A lysine stood out at the edge of a largely nonpolar patch on FliS, the flagellar secretion chaperone of Gammaproteobacteria. This surface was the target of a 63-residue minibinder.

Target sequence: MSTSVIVNTHTETTTHHNPETITPYQVITLLLDGALERIDQAINHLSDGDIDEAAILVQKAVGIVGGLRESLNLSEGGEIADNLDALYEYIMSRLESISDDEPLIILAEVKNLLQEVYNGWDGISTSIK

Starting binder: VPPLTPRERRTDRFADLFYEARRRRLSPEEFRRRAEEILADGDDPAEVEAWRRFIAAYLERRR

A model of the two together, with the target as the first chain:
Amino acid sequence: MSTSVIVNTHTETTTHHNPETITPYQVITLLLDGALERIDQAINHLSDGDIDEAAILVQKAVGIVGGLRESLNLSEGGEIADNLDALYEYIMSRLESISDDEPLIILAEVKNLLQEVYNGWDGISTSIK
Amino acid sequence: VPPLTPRERRTDRFADLFYEARRRRLSPEEFRRRAEEILADGDDPAEVEAWRRFIAAYLERRR
Repeated sequence: MSTSVIVNTHTETTTHHNPETITPYQVITLLLDGALERIDQAINHLSDGDIDEAAILVQKAVGIVGGLRESLNLSEGGEIADNLDALYEYIMSRLESISDDEPLIILAEVKNLLQEVYNGWDGISTSIK
Repeated sequence: VPPLTPRERRTDRFADLFYEARRRRLSPEEFRRRAEEILADGDDPAEVEAWRRFIAAYLERRR
């Protein structure tokens, strides 16, 4: 960290701060990763019988997806933003009713949906090809 | 289970804040205040600034 940090900081005047360029985008990626991780952990806890811990993780996932949903620019985002808005709402509704249904099936479904969003988001940032 | 990194802890606290905002209405001022409390422990100024910009846009849309 010490010496290489200095070099990285110098270079980063354009990347991490440039990375101010990554501000809303990078947070979105952090939130997507965070939701997926909590869903994976909830699946593991359910498999171990830790129902209370899984419920906490599901609640956190609902919060994260809610933040993602509210971050959408529906007035300027067009059809893609509208589709994501509906998808995030669906995901939250599924998670909020998890105790009324098959929890592992719901978590697997939500994981797949969020993974697709993540993959599409990552493809935009790196390369469409 | 390893302890949460500062980034993971920050994300975790925002998850709780977003969840609470979904359950009950938080005024934009209360949400901003609590978001700034989470960011006060920031160990990465660039990431903290990214969060601030995200929160500002988030609140602009929540009006």

All structures and outcomes here were computed, and none was measured in an assay. Each mutant was made from, and compared with, the best design so far, called the reference. At the start, binder helix 1 lay against that lysine, target Lys60, while helix 3 ran from target Thr23 toward Leu72.

The predicted effect of p.Phe54Lys with p.Arg62Phe on affinity was severely detrimental. In binder helix 3, Phe54 had rested against target Val27, Leu31 and Ser71, and Arg62 had formed a salt bridge with target Glu70. The mutant could not be placed reliably. A charge facing nonpolar residues and the removal of an ion pair were both plausible causes.

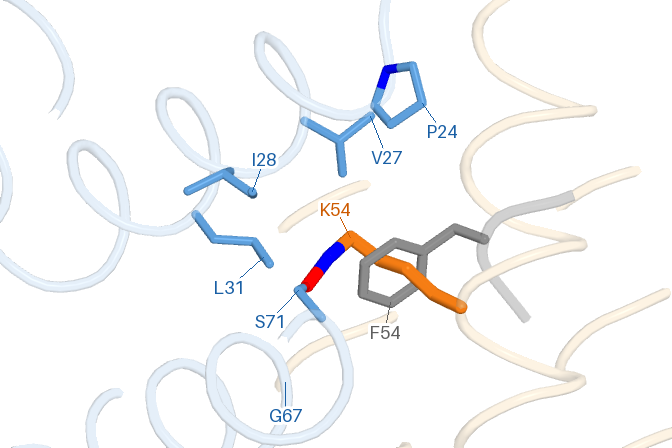
Binder p.Phe54Lys, with the old side chain gray, the new one orange, and target residues including Val27, Leu31 and Ser71 blue. Dashes in these pictures mark polar contacts in a single prediction; a bond that most other predictions lack is treated as absent in the text.

The mutant carrying p.Ala15Leu, p.Ala46Thr and p.Arg61Lys was predicted to be affinity-lowering. Binder Ala15 had touched target Lys60 and Ile64; leucine kept Ile64 but traded Lys60 for Leu31 and Gly34. Binder Thr46 reached target Ile22, while binder Lys61 kept the hydrogen bond to the target backbone at Leu72 but lost that at Ser71. Binder Arg7, Asp12 and Phe18 also lost packing, suggesting a disturbed helix 1.

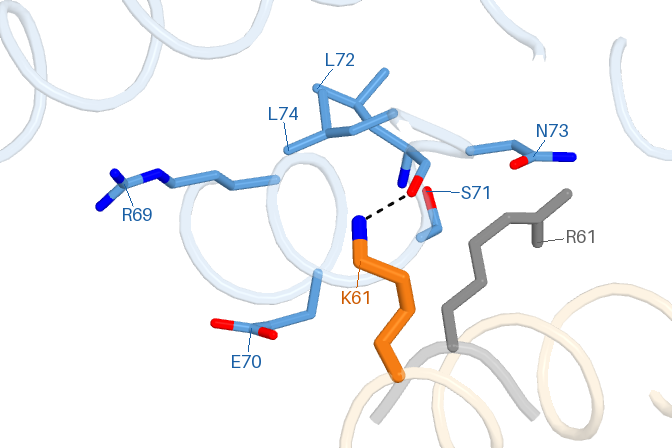
Binder p.Arg61Lys beside target Arg69 through Leu74.

With p.Ala15Thr and p.Ala46Val, the binder ended up binding worse in the prediction. Binder Thr15 met target Arg38 in place of Lys60, and binder Val46 found target Thr23. Binder Asp12 lost its salt bridge to target Lys60, perhaps because a branched side chain one helical turn away crowded the pair.

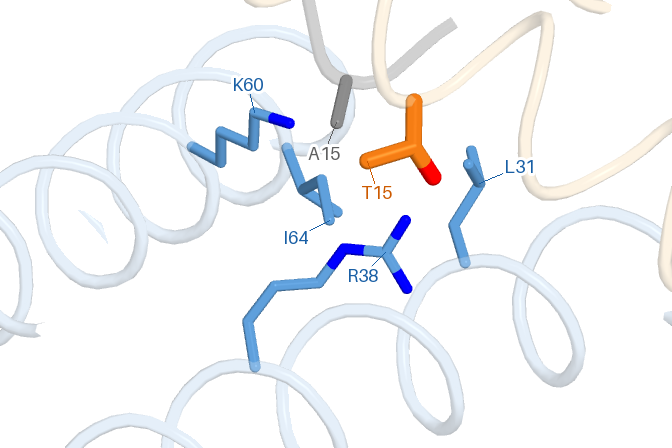
Binder p.Ala15Thr among target Leu31, Arg38, Lys60 and Ile64.

Computed affinity following p.Arg7Lys and p.Tyr58Asn was roughly maintained. Binder Lys7 leaned on target Leu30 as arginine had. Binder Asn58 preserved the contact with target Glu70 and added a hydrogen bond to the backbone of target Gly67, possibly offsetting the missing ring. Neither mutation was kept.

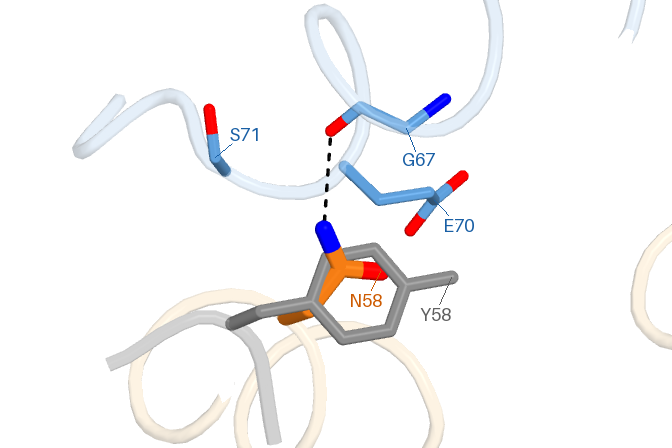
Binder p.Tyr58Asn near target Gly67, Glu70 and Ser71.

Against the reference, the mutant with p.Arg7Tyr and p.Ala15Arg was expected to bind far more weakly. No dependable complex emerged, so the new contacts were unknown. Arginine at binder position 15 would bring bulk and positive charge close to target Lys60 and Arg38, although tyrosine might also have fitted poorly against target Leu30.

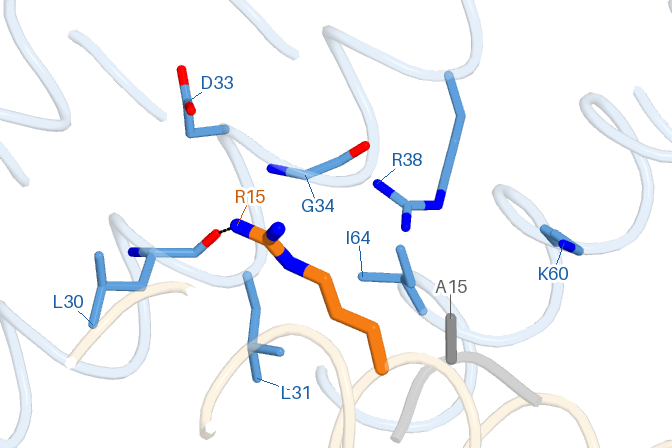
Binder p.Ala15Arg with target residues including Arg38, Lys60 and Ile64.

The outcome of p.Leu39Ala with p.Trp51Phe was no real change in modelled binding. Position 39, in binder helix 2, made no lasting target contact in either form. Binder Phe51 covered target Val27 and Leu31 as tryptophan had, and also reached Leu30, so a smaller aromatic ring apparently sufficed. The reference stayed unchanged.

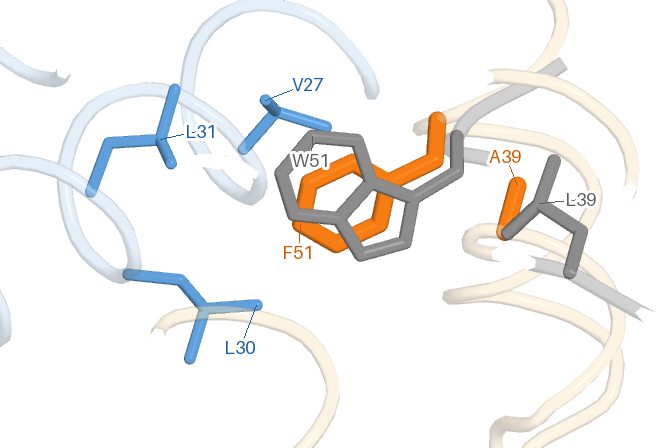
Binder p.Trp51Phe and p.Leu39Ala with target Val27, Leu30 and Leu31.

The expected effect of p.Asp12Asn with p.Ala50Tyr on affinity was strongly detrimental. Binder Asp12 had bridged target Arg38 and Lys60, whereas neutral asparagine only grazed Arg38. Binder Tyr50 extended alanine's contact with target Thr23 to Ile22 and Pro24, hydrogen-bonding to the Ile22 backbone, and the binder shifted on the target. Lost charge pairing, displacement by the large ring, or both probably outweighed the added contacts.

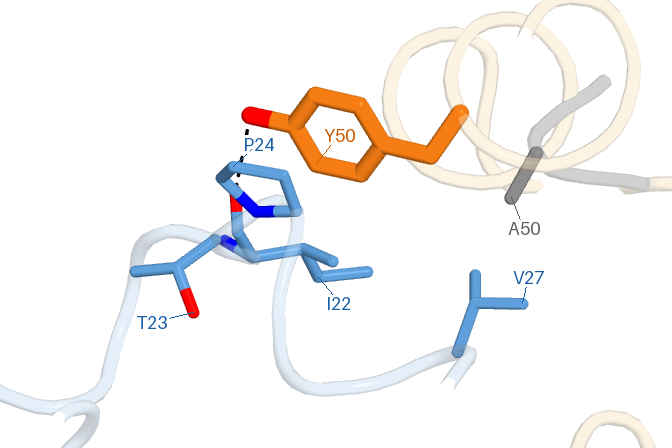
Binder p.Ala50Tyr beside target Ile22, Thr23, Pro24 and Val27.

The mutant combining p.Phe54Asn and p.Tyr58Arg was computed to be affinity-lowering. Binder Asn54 still touched target Val27 and formed a hydrogen bond with Ser71, but no longer reached Leu31. Binder Arg58 lay against target Glu70, as tyrosine had. The polar bond seemed a poor exchange for phenylalanine's nonpolar coverage.

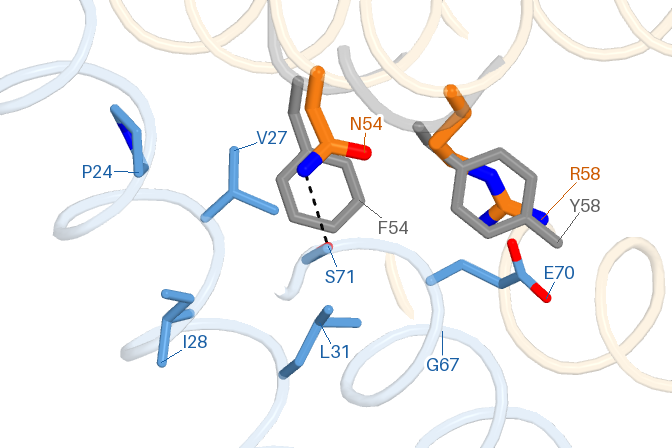
Binder p.Phe54Asn and p.Tyr58Arg with target residues including Val27, Leu31, Glu70 and Ser71.

As for p.Ala15Asp, p.Ala50Leu and p.Phe54Trp, the binder was predicted to bind far worse, and its position on the target became uncertain. Each mutation enlarged a side chain already touching the target, and aspartate also put a charge near target Ile64. Crowding or charge burial could have overridden any attraction to target Lys60.

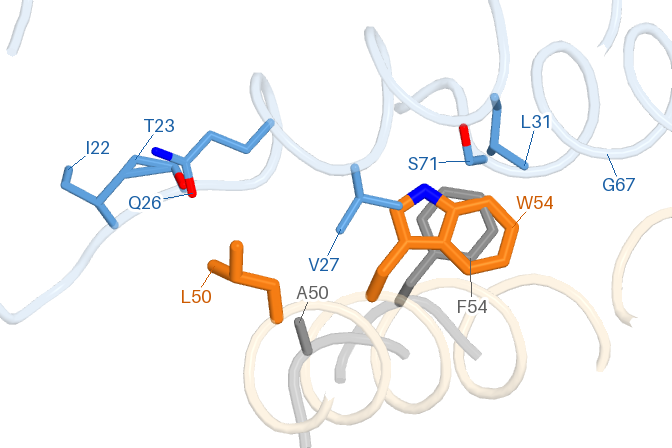
Binder p.Phe54Trp and p.Ala50Leu with target residues including Thr23, Val27 and Leu31.

Predicted affinity following p.Leu26Tyr and p.Arg63Gln increased, and this mutant became the reference. Both positions lay in binder loops, without persistent target contact before or after. Elsewhere, binder Ala50 lost its contact with target Thr23. The contacts did not explain the gain.

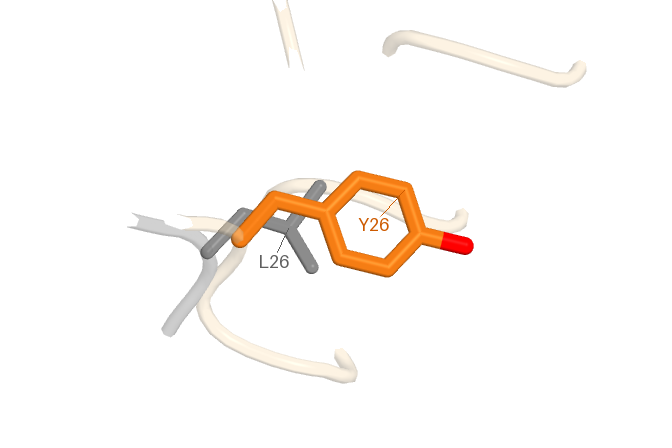
Binder p.Leu26Tyr, with no target residue near enough to draw.

Compared with this new reference, the mutant with p.Phe54Leu and p.Arg61Met was modelled as binding far more weakly. Binder Leu54 retained target Val27 and Leu31 but lost Ser71. Binder Met61 touched only target Asn73 and lacked arginine's hydrogen bonds to the Ser71 and Leu72 backbone. A looser hold on that stretch was a likely cause, despite a regained salt bridge between binder Arg62 and target Glu70.

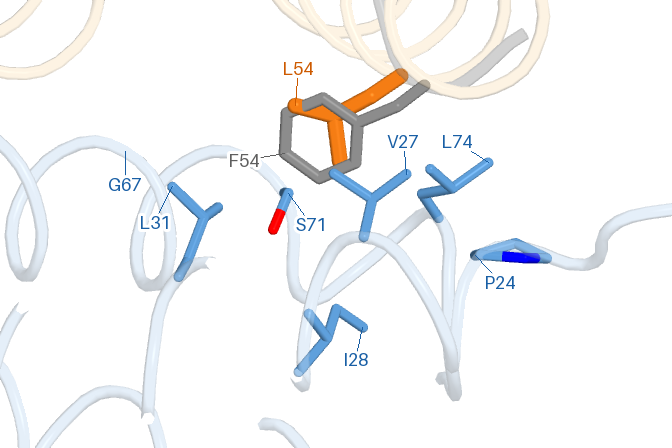
Binder p.Phe54Leu among target residues including Val27, Leu31 and Ser71.

The outcome of p.Thr11Val with p.Asp16Thr was a predicted gain in binding, and both were carried forward. Binder Thr11 had brushed target Leu30, Gly34 and Arg38; valine also came lightly against Leu31 and Ile64, a setting that may favor a methyl over a hydroxyl. Binder Thr16 gave up aspartate's salt bridge to target Lys60, which therefore seemed dispensable. Farther away, binder Tyr58 gained contact with target Gly67.

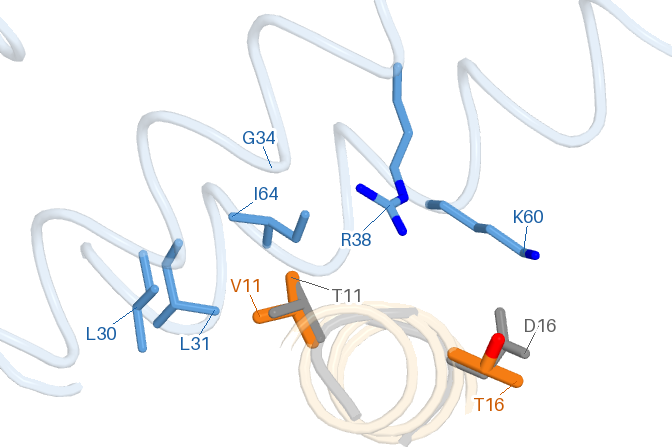
Binder p.Thr11Val and p.Asp16Thr with target residues including Leu31, Arg38, Lys60 and Ile64.

The computed effect of p.Tyr19Leu, p.Arg22Trp and p.Arg61Ala on affinity was severely detrimental. Binder Leu19 kept target Gln59 but exchanged Val62 for Gly63. Binder Trp22 lost arginine's contact with target Met92 and its salt bridge to Glu96. Binder Arg61 had by now settled against target Glu70 and Leu74 and paired with Asp85, whereas alanine reached only Ser71. Removing these ion pairs probably contributed.

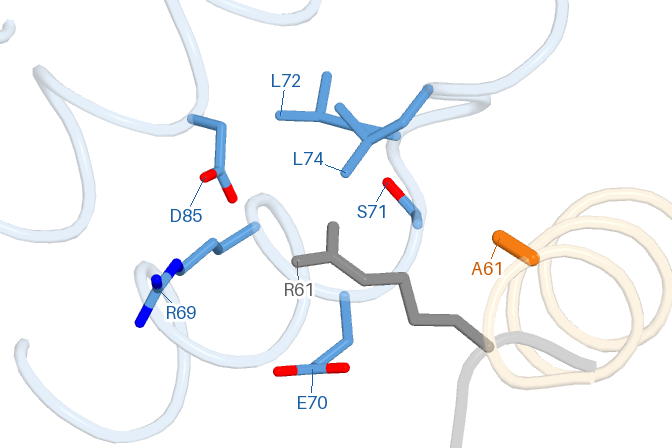
Binder p.Arg61Ala with target residues including Glu70, Ser71, Leu74 and Asp85.

The mutant carrying p.Val1Ser, p.Leu4Met and p.Arg23Glu was predicted to be affinity-enhancing and became the reference. Met4, in the binder's opening loop, made a new glancing contact with target Arg38. Binder positions 1 and 23 had no stable target partners in either form, and binder Arg62 stopped resting on target Glu70. These changes offered no clear explanation.

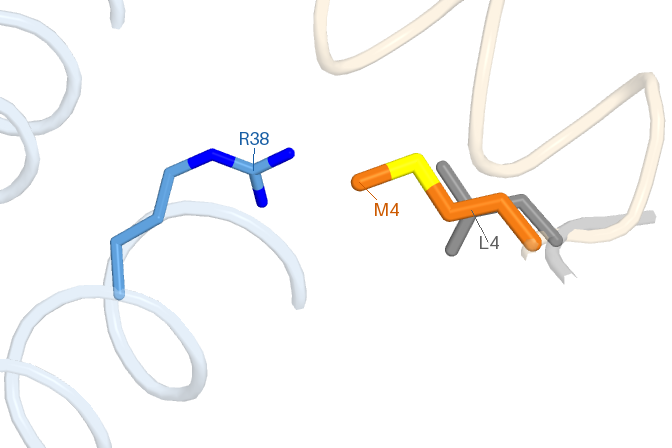
Binder p.Leu4Met near target Arg38.

With p.Arg7Lys and p.Ala15Lys, the binder was expected to bind far worse, and no trustworthy bound arrangement was found. Binder Arg7 had touched target Ile22 and Leu30, but lysine there had been tolerated alongside p.Tyr58Asn. Suspicion therefore fell on binder Lys15, a long, positive side chain where alanine had fitted against target Lys60 and Ile64.

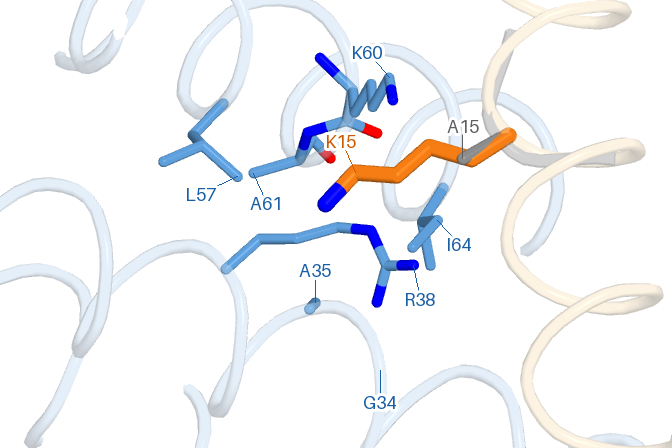
Binder p.Ala15Lys, overlaid on the earlier design's pose, with target residues including Arg38, Lys60 and Ile64.

Modelled affinity following p.Ala57Leu and p.Glu60Thr was about maintained, and neither was kept. In binder helix 3, Ala57 had skimmed target Glu70 and Ser71, while leucine skimmed only Glu70. Binder Thr60 lost glutamate's faint contact with target Asn8, and binder Phe54 slipped off target Leu68. Both mutated positions appeared peripheral.

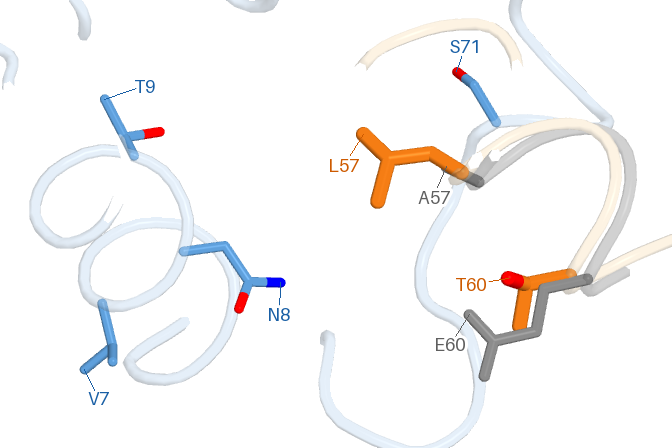
Binder p.Ala57Leu and p.Glu60Thr with target Val7, Asn8, Thr9 and Ser71.

The best design overall carried p.Val1Ser, p.Leu4Met, p.Thr11Val, p.Asp16Thr, p.Arg23Glu, p.Leu26Tyr and p.Arg63Gln. It was predicted to bind far better than the start, with a confidently modelled interface.

Final binder: SPPMTPRERRVDRFATLFYEARERRYSPEEFRRRAEEILADGDDPAEVEAWRRFIAAYLERRQ

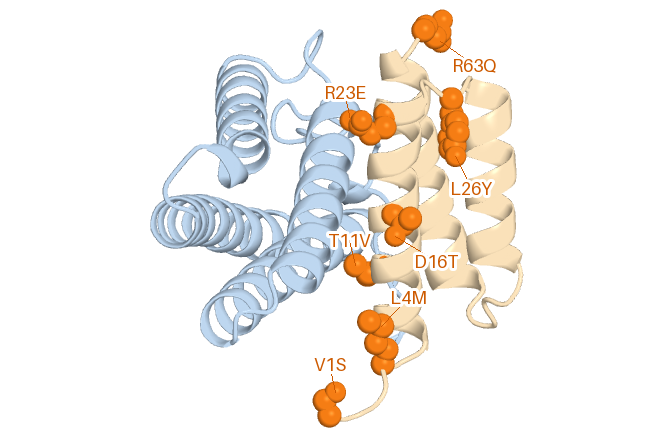
The whole final complex, with the target pale blue, the binder pale orange, and side chains differing from the start as orange spheres.

For this target, the predictions favored an aromatic center, with binder Phe18, Trp51 and Phe54 gathered around target Leu31. Phenylalanine was tolerated at binder position 51, but every mutant replacing Phe54 fared worse. Around this center they favored complementary charges: binder Asp12 with target Arg38 and Lys60, binder Arg22 with target Glu96, and binder Arg61 with target Asp85 and the backbone of Arg69 and Leu72. Binder Tyr19 and Tyr58 added flanking contacts.

The predictions also favored alanine at binder positions 15 and 50, and valine at 11 together with threonine at 16. They argued against enlarging either alanine, especially with a charge at 15, and against neutralizing binder positions 12, 22 or 61. Because mutations always came in groups, these preferences remained inferences. The predicted gains all came from changes at the rim of the interface or beyond it, with the central residues retained.